Engineer: The target is a bacterial intracellular proteinase inhibitor BsuPI domain-containing protein.

Its sequence is: MNISWKVSNRMLLTLGLSLLLAAGFGCWKEPGVHVSPAPAGVTPIQKGSNVNLQIAMNVDISGGHVIVHVTWKNTSETDTYLFEPWQVFRSNLMEGSLLGISQAEQKVDFLGPMVKRRASEEKDLIRLAPGQSLQAQQDITTQYQFATGMHVYSVIYSAFVQVSTPEKHITVHSLPVTFMLAR

The starting minibinder is: MTTYEVTPRVERKPGGYLLVHLEIIQIDPSGRRKRVQPFVYEIPDSDYPFIDERIAEFRVEAVGYNAAKAAQ

Here is the predicted structure of the unmutated complex.
Amino acid sequence: MNISWKVSNRMLLTLGLSLLLAAGFGCWKEPGVHVSPAPAGVTPIQKGSNVNLQIAMNVDISGGHVIVHVTWKNTSETDTYLFEPWQVFRSNLMEGSLLGISQAEQKVDFLGPMVKRRASEEKDLIRLAPGQSLQAQQDITTQYQFATGMHVYSVIYSAFVQVSTPEKHITVHSLPVTFMLAR
Amino acid sequence: MTTYEVTPRVERKPGGYLLVHLEIIQIDPSGRRKRVQPFVYEIPDSDYPFIDERIAEFRVEAVGYNAAKAAQ
Repeated sequence: MNISWKVSNRMLLTLGLSLLLAAGFGCWKEPGVHVSPAPAGVTPIQKGSNVNLQIAMNVDISGGHVIVHVTWKNTSETDTYLFEPWQVFRSNLMEGSLLGISQAEQKVDFLGPMVKRRASEEKDLIRLAPGQSLQAQQDITTQYQFATGMHVYSVIYSAFVQVSTPEKHITVHSLPVTFMLAR
Repeated sequence: MTTYEVTPRVERKPGGYLLVHLEIIQIDPSGRRKRVQPFVYEIPDSDYPFIDERIAEFRVEAVGYNAAKAAQ
């Protein structure tokens, strides 16, 4: 059912401060949207890449499509990582915070919507037990504002994922991967 | 004064969920139209009897976000 209506709302023009969506991106986000400081009283902050979760990425340009392939490998002997389905590309909606794409150190805009998700139930989480690997792919051709012409891009995967033992959340990310795209 | 045109679309998904898509067009005082940050809300099927109330709530949040962003 599609319903169209218009909003006339002048109260929003003058008091942006009272709406304080935070500096920059102006939105409070679900976990996994950015690299954030750990909460107070927290487990250690990871440096650069995740020590116990290896994230390898490859970009395939074929037939006019830009396809990102990601492999997650749990190298811990004790920890299980728990992914939201969208964090491993098992959702109908891509989360724009998962891939940071740049061209010449300038951000390439994500073209998809801001997604407001309900908290996942435990049964919906994707488990990656010690020693296990997971692979997934995502077609990002229409999801990012790639420029016309031939350009070199850099992509980083980043997510705020759950660790079940002990229960906590940590930021994980890949090393940057470059790719060339002609459009 | 700047106004916002919100076009909702409700999409049913397998697994007992609805997606409520909001396309948002900003209309400036001169009448110039610009697509701004769209939103999608994932809600349970059980919310469908209250869909109009949910859309109204989501519209307030989504317009508020875009208005605050425009003021930066």

Analyst: The structures and binding outcomes here all come from computation, not measurement.

Engineer: The first design combines R9E and E42M. Binder Arg9 has no steady target contact, while Glu42 pairs backbones with target Lys116 and forms a salt bridge with Arg117. Assuming it were built, would it bind better than the starting design, our template?

Analyst: Probably not; it is predicted to fall short, and no reliable pose emerges. Losing the salt bridge may contribute, but the two mutations can't be separated.

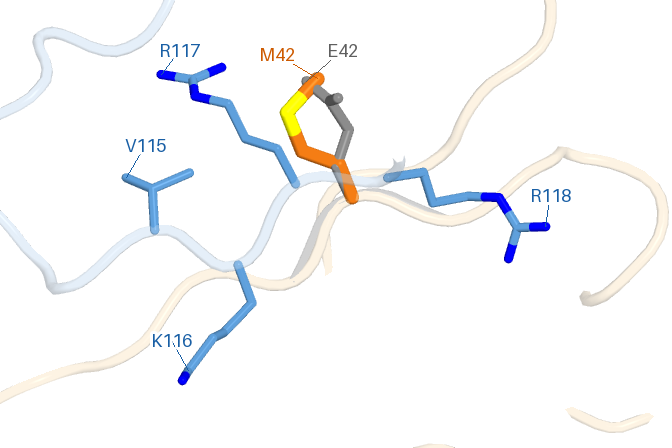
E42M on the template's pose near target Val115, Lys116, Arg117 and Arg118, with the old side chain gray, the new one orange and target residues blue. Throughout, dashed lines are the polar contacts of just the one model drawn; the description keeps to bonds found in a majority of the models.

Engineer: Binder Ala68, in the helix, makes no lasting contact. Does A68L reduce binding to the target?

Analyst: No, predicted binding holds. The pose shifts, but leucine finds no steady partner either. The template stays.

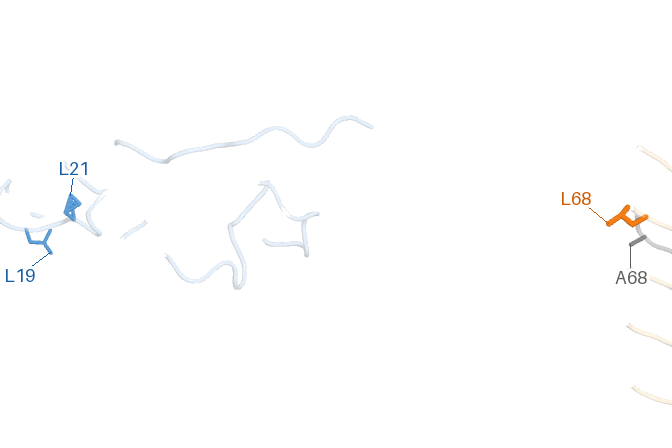
A68L, with target Leu19 and Leu21.

Engineer: P8A and G64D change the binder's first strand and helix, at residues that don't engage the target. Is this design worse at binding than the template?

Analyst: No, it is predicted to be equivalent, so neither mutation is kept. In a different pose, Asp64 only grazes target Met11 and Leu19, probably too lightly to matter, and Ala8 has no steady contact.

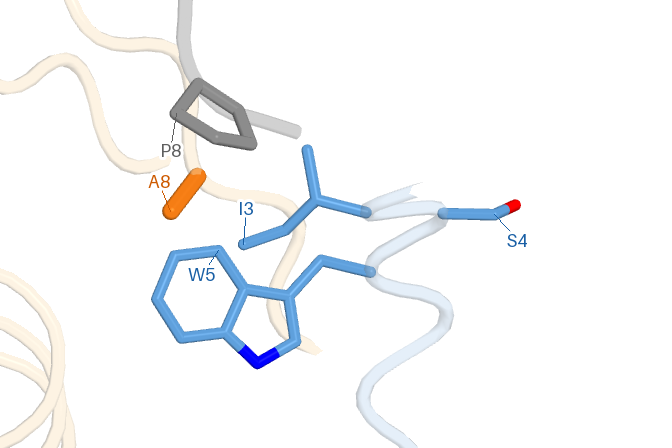
P8A, with target Ile3, Ser4 and Trp5.

Engineer: Thr3, in the binder's first strand, also lacks a steady partner. If T3E were built, would it beat the template?

Analyst: Probably not; they are predicted to be even. The pose moves, but the glutamate gains no contact, and the template is unchanged.

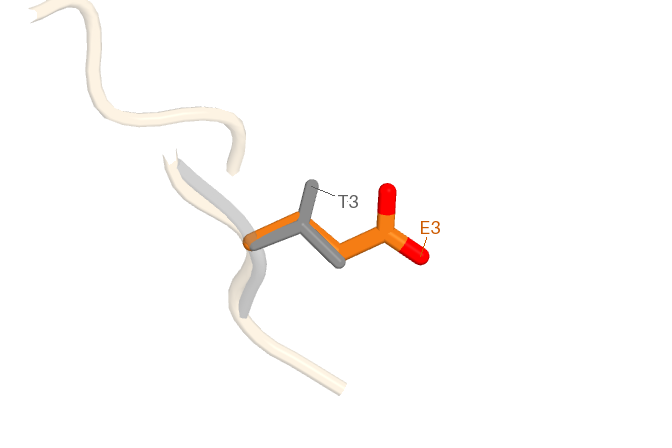
T3E, with the old binder laid onto the new pose and no target residue near enough to draw.

Engineer: Asn66, in the binder's helix, has no regular contact with the target. Does N66H reduce binding?

Analyst: No, it increases predicted binding, and this becomes the template. His66 has no steady contact itself, but the pose shifts and binder Gln37 now rests against target Pro113. The effect may be indirect; the contacts don't show how it arises.

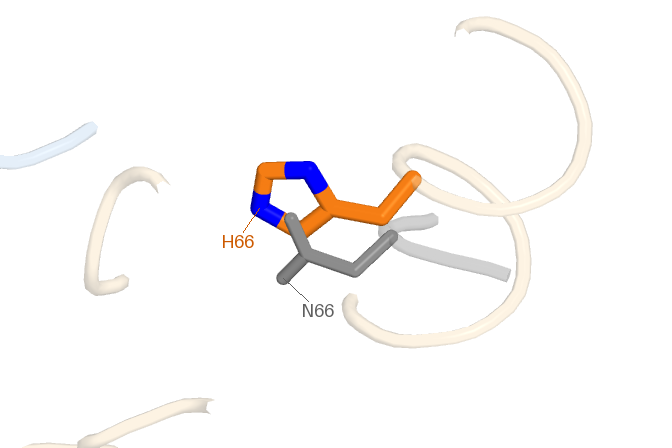
N66H, with no target residue near enough to draw.

Engineer: Val40, in the binder's fourth strand, sits against target Pro113 and makes backbone hydrogen bonds with Met114 and Lys116. Is V40F worse at binding than the template?

Analyst: Yes, it is predicted to be far worse, with no dependable pose. Backbone pairing holds two strands close together, so a bulky ring may have no room here.

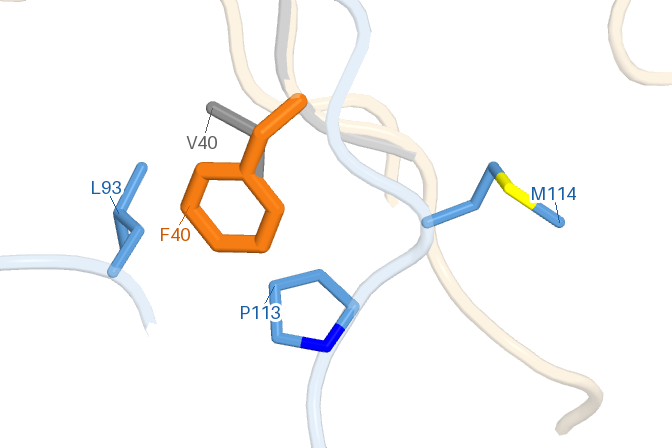
V40F on the template's pose, with target Leu93, Pro113 and Met114.

Engineer: Binder Gln37, in a loop, hydrogen-bonds to the backbone of target Gly112 and touches Pro113 and Met114. Would Q37R, once built, bind better than the template?

Analyst: Probably not; it is expected to fall short. Arginine keeps those contacts and also reaches target Phe110 in a shifted pose, so the contacts alone don't explain the loss.

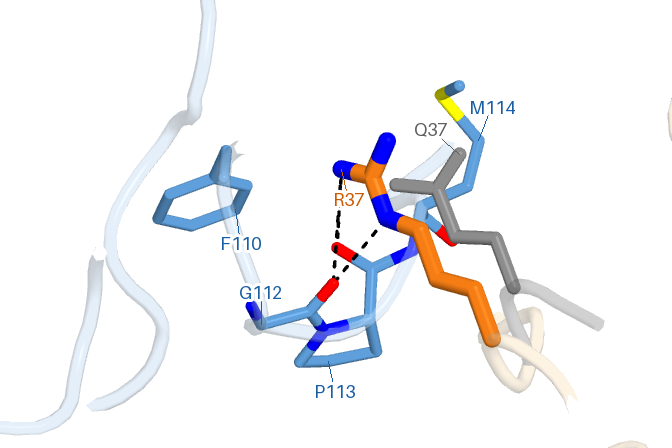
Q37R, with target Phe110, Gly112, Pro113 and Met114.

Engineer: Phe39, in the binder's fourth strand, lies against target Met114 and Lys116. Does F39L weaken binding?

Analyst: No, computed binding holds. The pose shifts and leucine touches only Met114, which suggests a smaller hydrophobic side chain is enough. The template keeps Phe39.

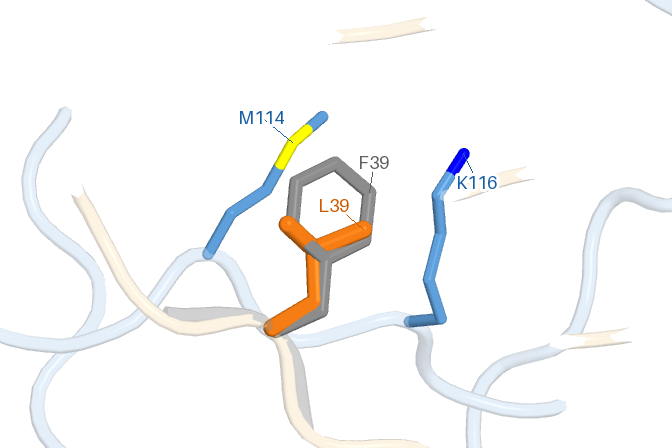
F39L, overlaid on the new pose, with target Met114 and Lys116.

Engineer: P38Y comes with E42D. Binder Pro38, in the loop, meets target Pro113 and pairs backbones with Met114, while Glu42 now only pairs backbones with Lys116. Is this design a worse binder than the template?

Analyst: Yes, it is predicted to be much worse, and its placement is uncertain. Tyrosine removes proline's backbone constraint, and aspartate generally suits strands poorly. Either could disturb the pairing.

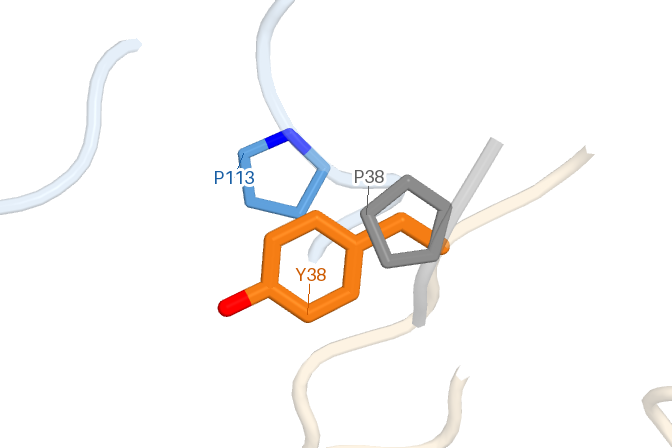
P38Y on the template's pose, with target Pro113.

Engineer: P38V changes only that proline, with its contacts to target Pro113 and Met114. Assuming it were built, would it beat the template?

Analyst: Probably not; modelled binding is weaker. Valine keeps both contacts in a shifted pose, so proline's advantage may lie in shaping the loop that leads into the strand.

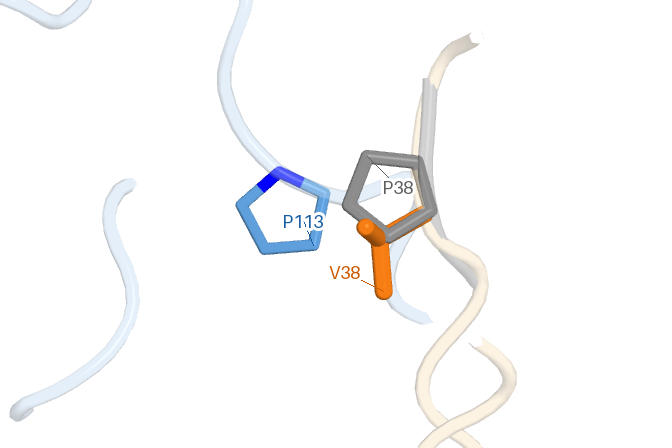
P38V, overlaid on the new pose, with target Pro113.

Engineer: Binder Gln37 bonds to target Gly112 and touches Pro113 and Met114, and Glu61 in the helix forms a salt bridge with target Lys116. Do Q37K and E61R together reduce binding?

Analyst: No, predicted binding holds, and the template stays. As the pose shifts, Lys37 hydrogen-bonds to the backbones of target Phe110 and Gly112 and still touches Met114, while Arg61 has no steady partner. A gain may offset a loss, or both may matter little.

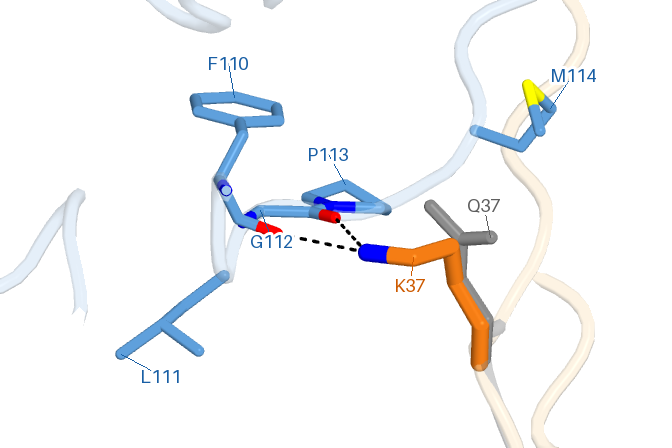
Q37K, overlaid on the new pose, with target Phe110 through Met114.

Engineer: Q37L replaces the same glutamine, beside target Gly112, Pro113 and Met114. Is it worse at binding than the template?

Analyst: Yes, far worse in the prediction, with no convincing pose. Glutamine, arginine and lysine can all donate a side-chain hydrogen bond to the Gly112 backbone, and leucine cannot. That bond probably matters, though arginine suggests it isn't sufficient.

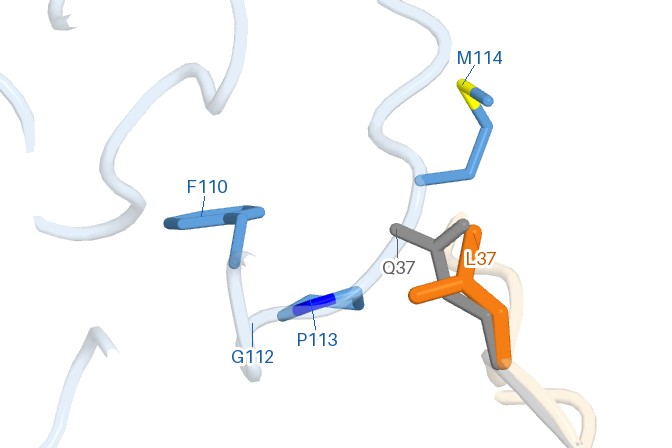
Q37L on the template's pose, with target Phe110, Gly112, Pro113 and Met114.

Engineer: Binder Glu42 pairs backbones with target Lys116. If E42Y were built, would it outdo the template?

Analyst: Probably not; they are expected to be even, so glutamate stays. In a different pose, tyrosine keeps the pairing, hydrogen-bonds to target Ser91 and Arg117, and lies against Leu93, Val115 and Arg117. A negative charge seems dispensable here, and the added contacts bring no clear gain.

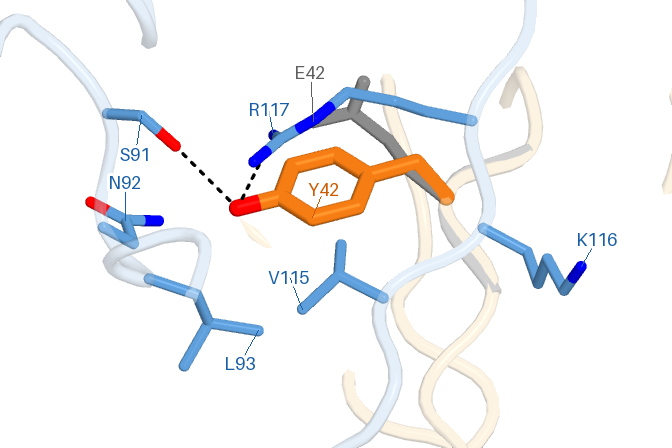
E42Y, overlaid on the new pose, with target Ser91 through Leu93 and Val115 through Arg117.

Engineer: Binder Phe39 covers target Met114 and Lys116. Does F39E reduce binding?

Analyst: Yes, it reduces predicted binding, although glutamate still touches Met114 and forms a salt bridge with Lys116 in a shifted pose. Since leucine is tolerated, this site probably prefers a hydrophobic side chain. The bridge may not repay the cost of stripping water from a charge.

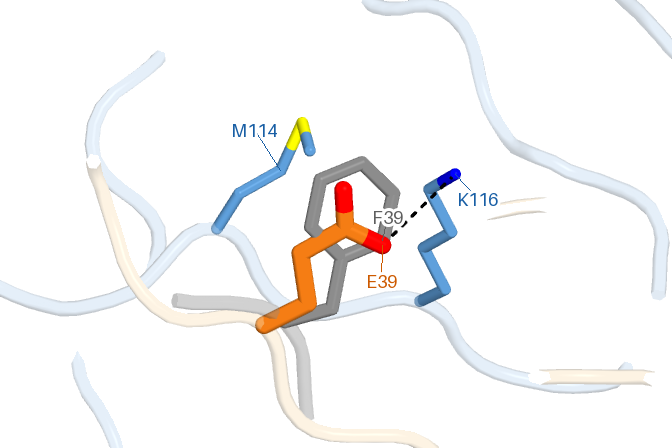
F39E, overlaid on the new pose, with target Met114 and Lys116.

Engineer: Pro44, further along the binder's fourth strand, just brushes target Arg118. Is P44D a worse binder than the template?

Analyst: No, it is predicted to be far better, and it becomes the template. The binder takes a different pose, with Asp44 forming a salt bridge to Arg118. Matching that loop's positive charge likely helps, though removing proline may also free the backbone.

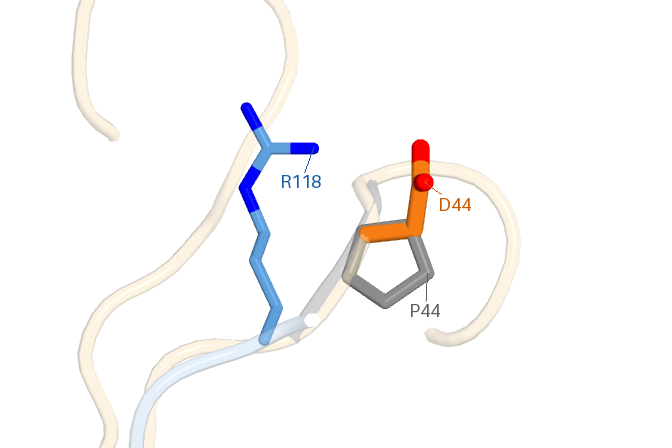
P44D, overlaid on the new pose, with target Arg118.

Engineer: Binder Lys13, in the first strand, grazes target Asn92, and binder Leu19, in the second, rests on target Leu93. Assuming a design with K13M and L19N were built, would it beat the template?

Analyst: Most likely, yes; predicted binding improves and both mutations join the template. The pose shifts, with Met13 just reaching Asn92 and Asn19 only skimming Leu93. These light contacts don't explain the gain, and neither mutation can be credited alone.

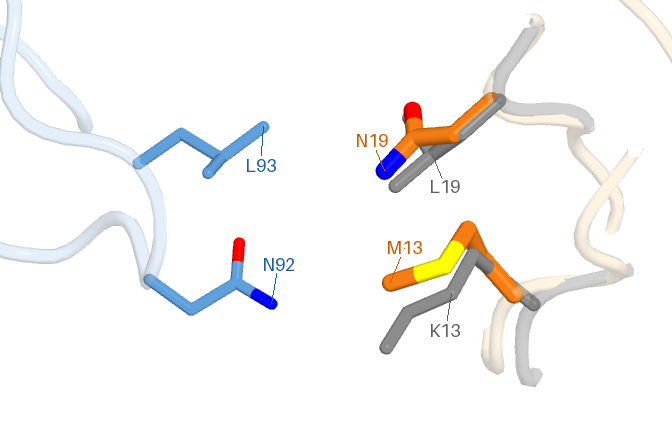
L19N and K13M, overlaid on the new pose, with target Asn92 and Leu93.

Engineer: Binder Val40 now nestles against target Leu93 and Pro113, pairing backbones with Met114 and Lys116. Does V40L reduce binding?

Analyst: Yes, predicted binding drops sharply. Leucine keeps the backbone bonds in a shifted pose, but trades Leu93 and Pro113 for target Val115. Together with V40F, this suggests the site needs valine's compact, beta-branched shape, and that being hydrophobic isn't enough.

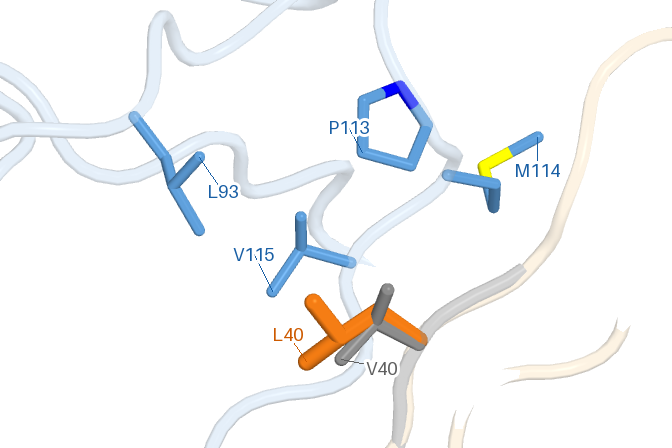
V40L, overlaid on the new pose, with target Leu93, Pro113, Met114 and Val115.

Engineer: Binder Glu61 has its salt bridge with target Lys116. Is E61Y worse at binding than the template?

Analyst: No, it is computed to be equivalent, and isn't kept. Tyrosine leans on Lys116 in a different pose, so packing may stand in for the salt bridge, or the bridge may contribute little.

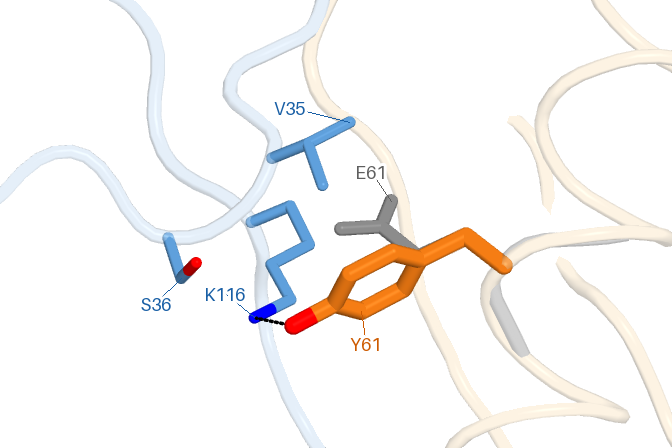
E61Y, overlaid on the new pose, with target Val35, Ser36 and Lys116.

Engineer: Which design is best overall?

Analyst: The one carrying K13M, L19N, P44D and N66H. It is predicted to bind far better than the start, with a confidently modelled interface.

Its sequence is: MTTYEVTPRVERMPGGYLNVHLEIIQIDPSGRRKRVQPFVYEIDDSDYPFIDERIAEFRVEAVGYHAAKAAQ

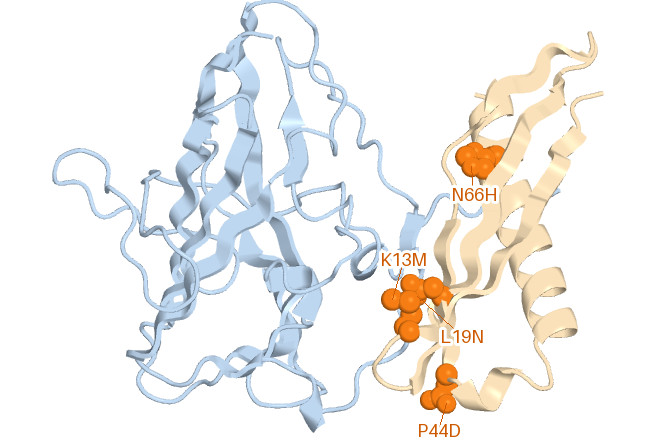
The whole final complex, with the target pale blue, the binder pale orange and side chains that differ from the start as orange spheres.

Engineer: What does this target want from a binder?

Analyst: The predictions favor backbone pairing along the target strand from Met114 to Lys116, through binder positions 38, 40 and 42. They favor a hydrogen-bond donor such as glutamine at 37 for target Gly112, proline at 38 against Pro113, a hydrophobic residue at 39 over Met114, valine at 40 against Leu93 and Pro113, and aspartate at 44 for Arg118.

Around that core, binder Tyr17 meets target Arg118, binder Tyr41 and Glu61 meet Lys116, and binder Tyr65 meets Met114, though those tyrosines are never varied. Positions 42 and 61 each accept tyrosine in place of glutamate.

The predictions argue against leucine or arginine at 37, replacing the proline at 38, glutamate at 39, and especially larger side chains at 40.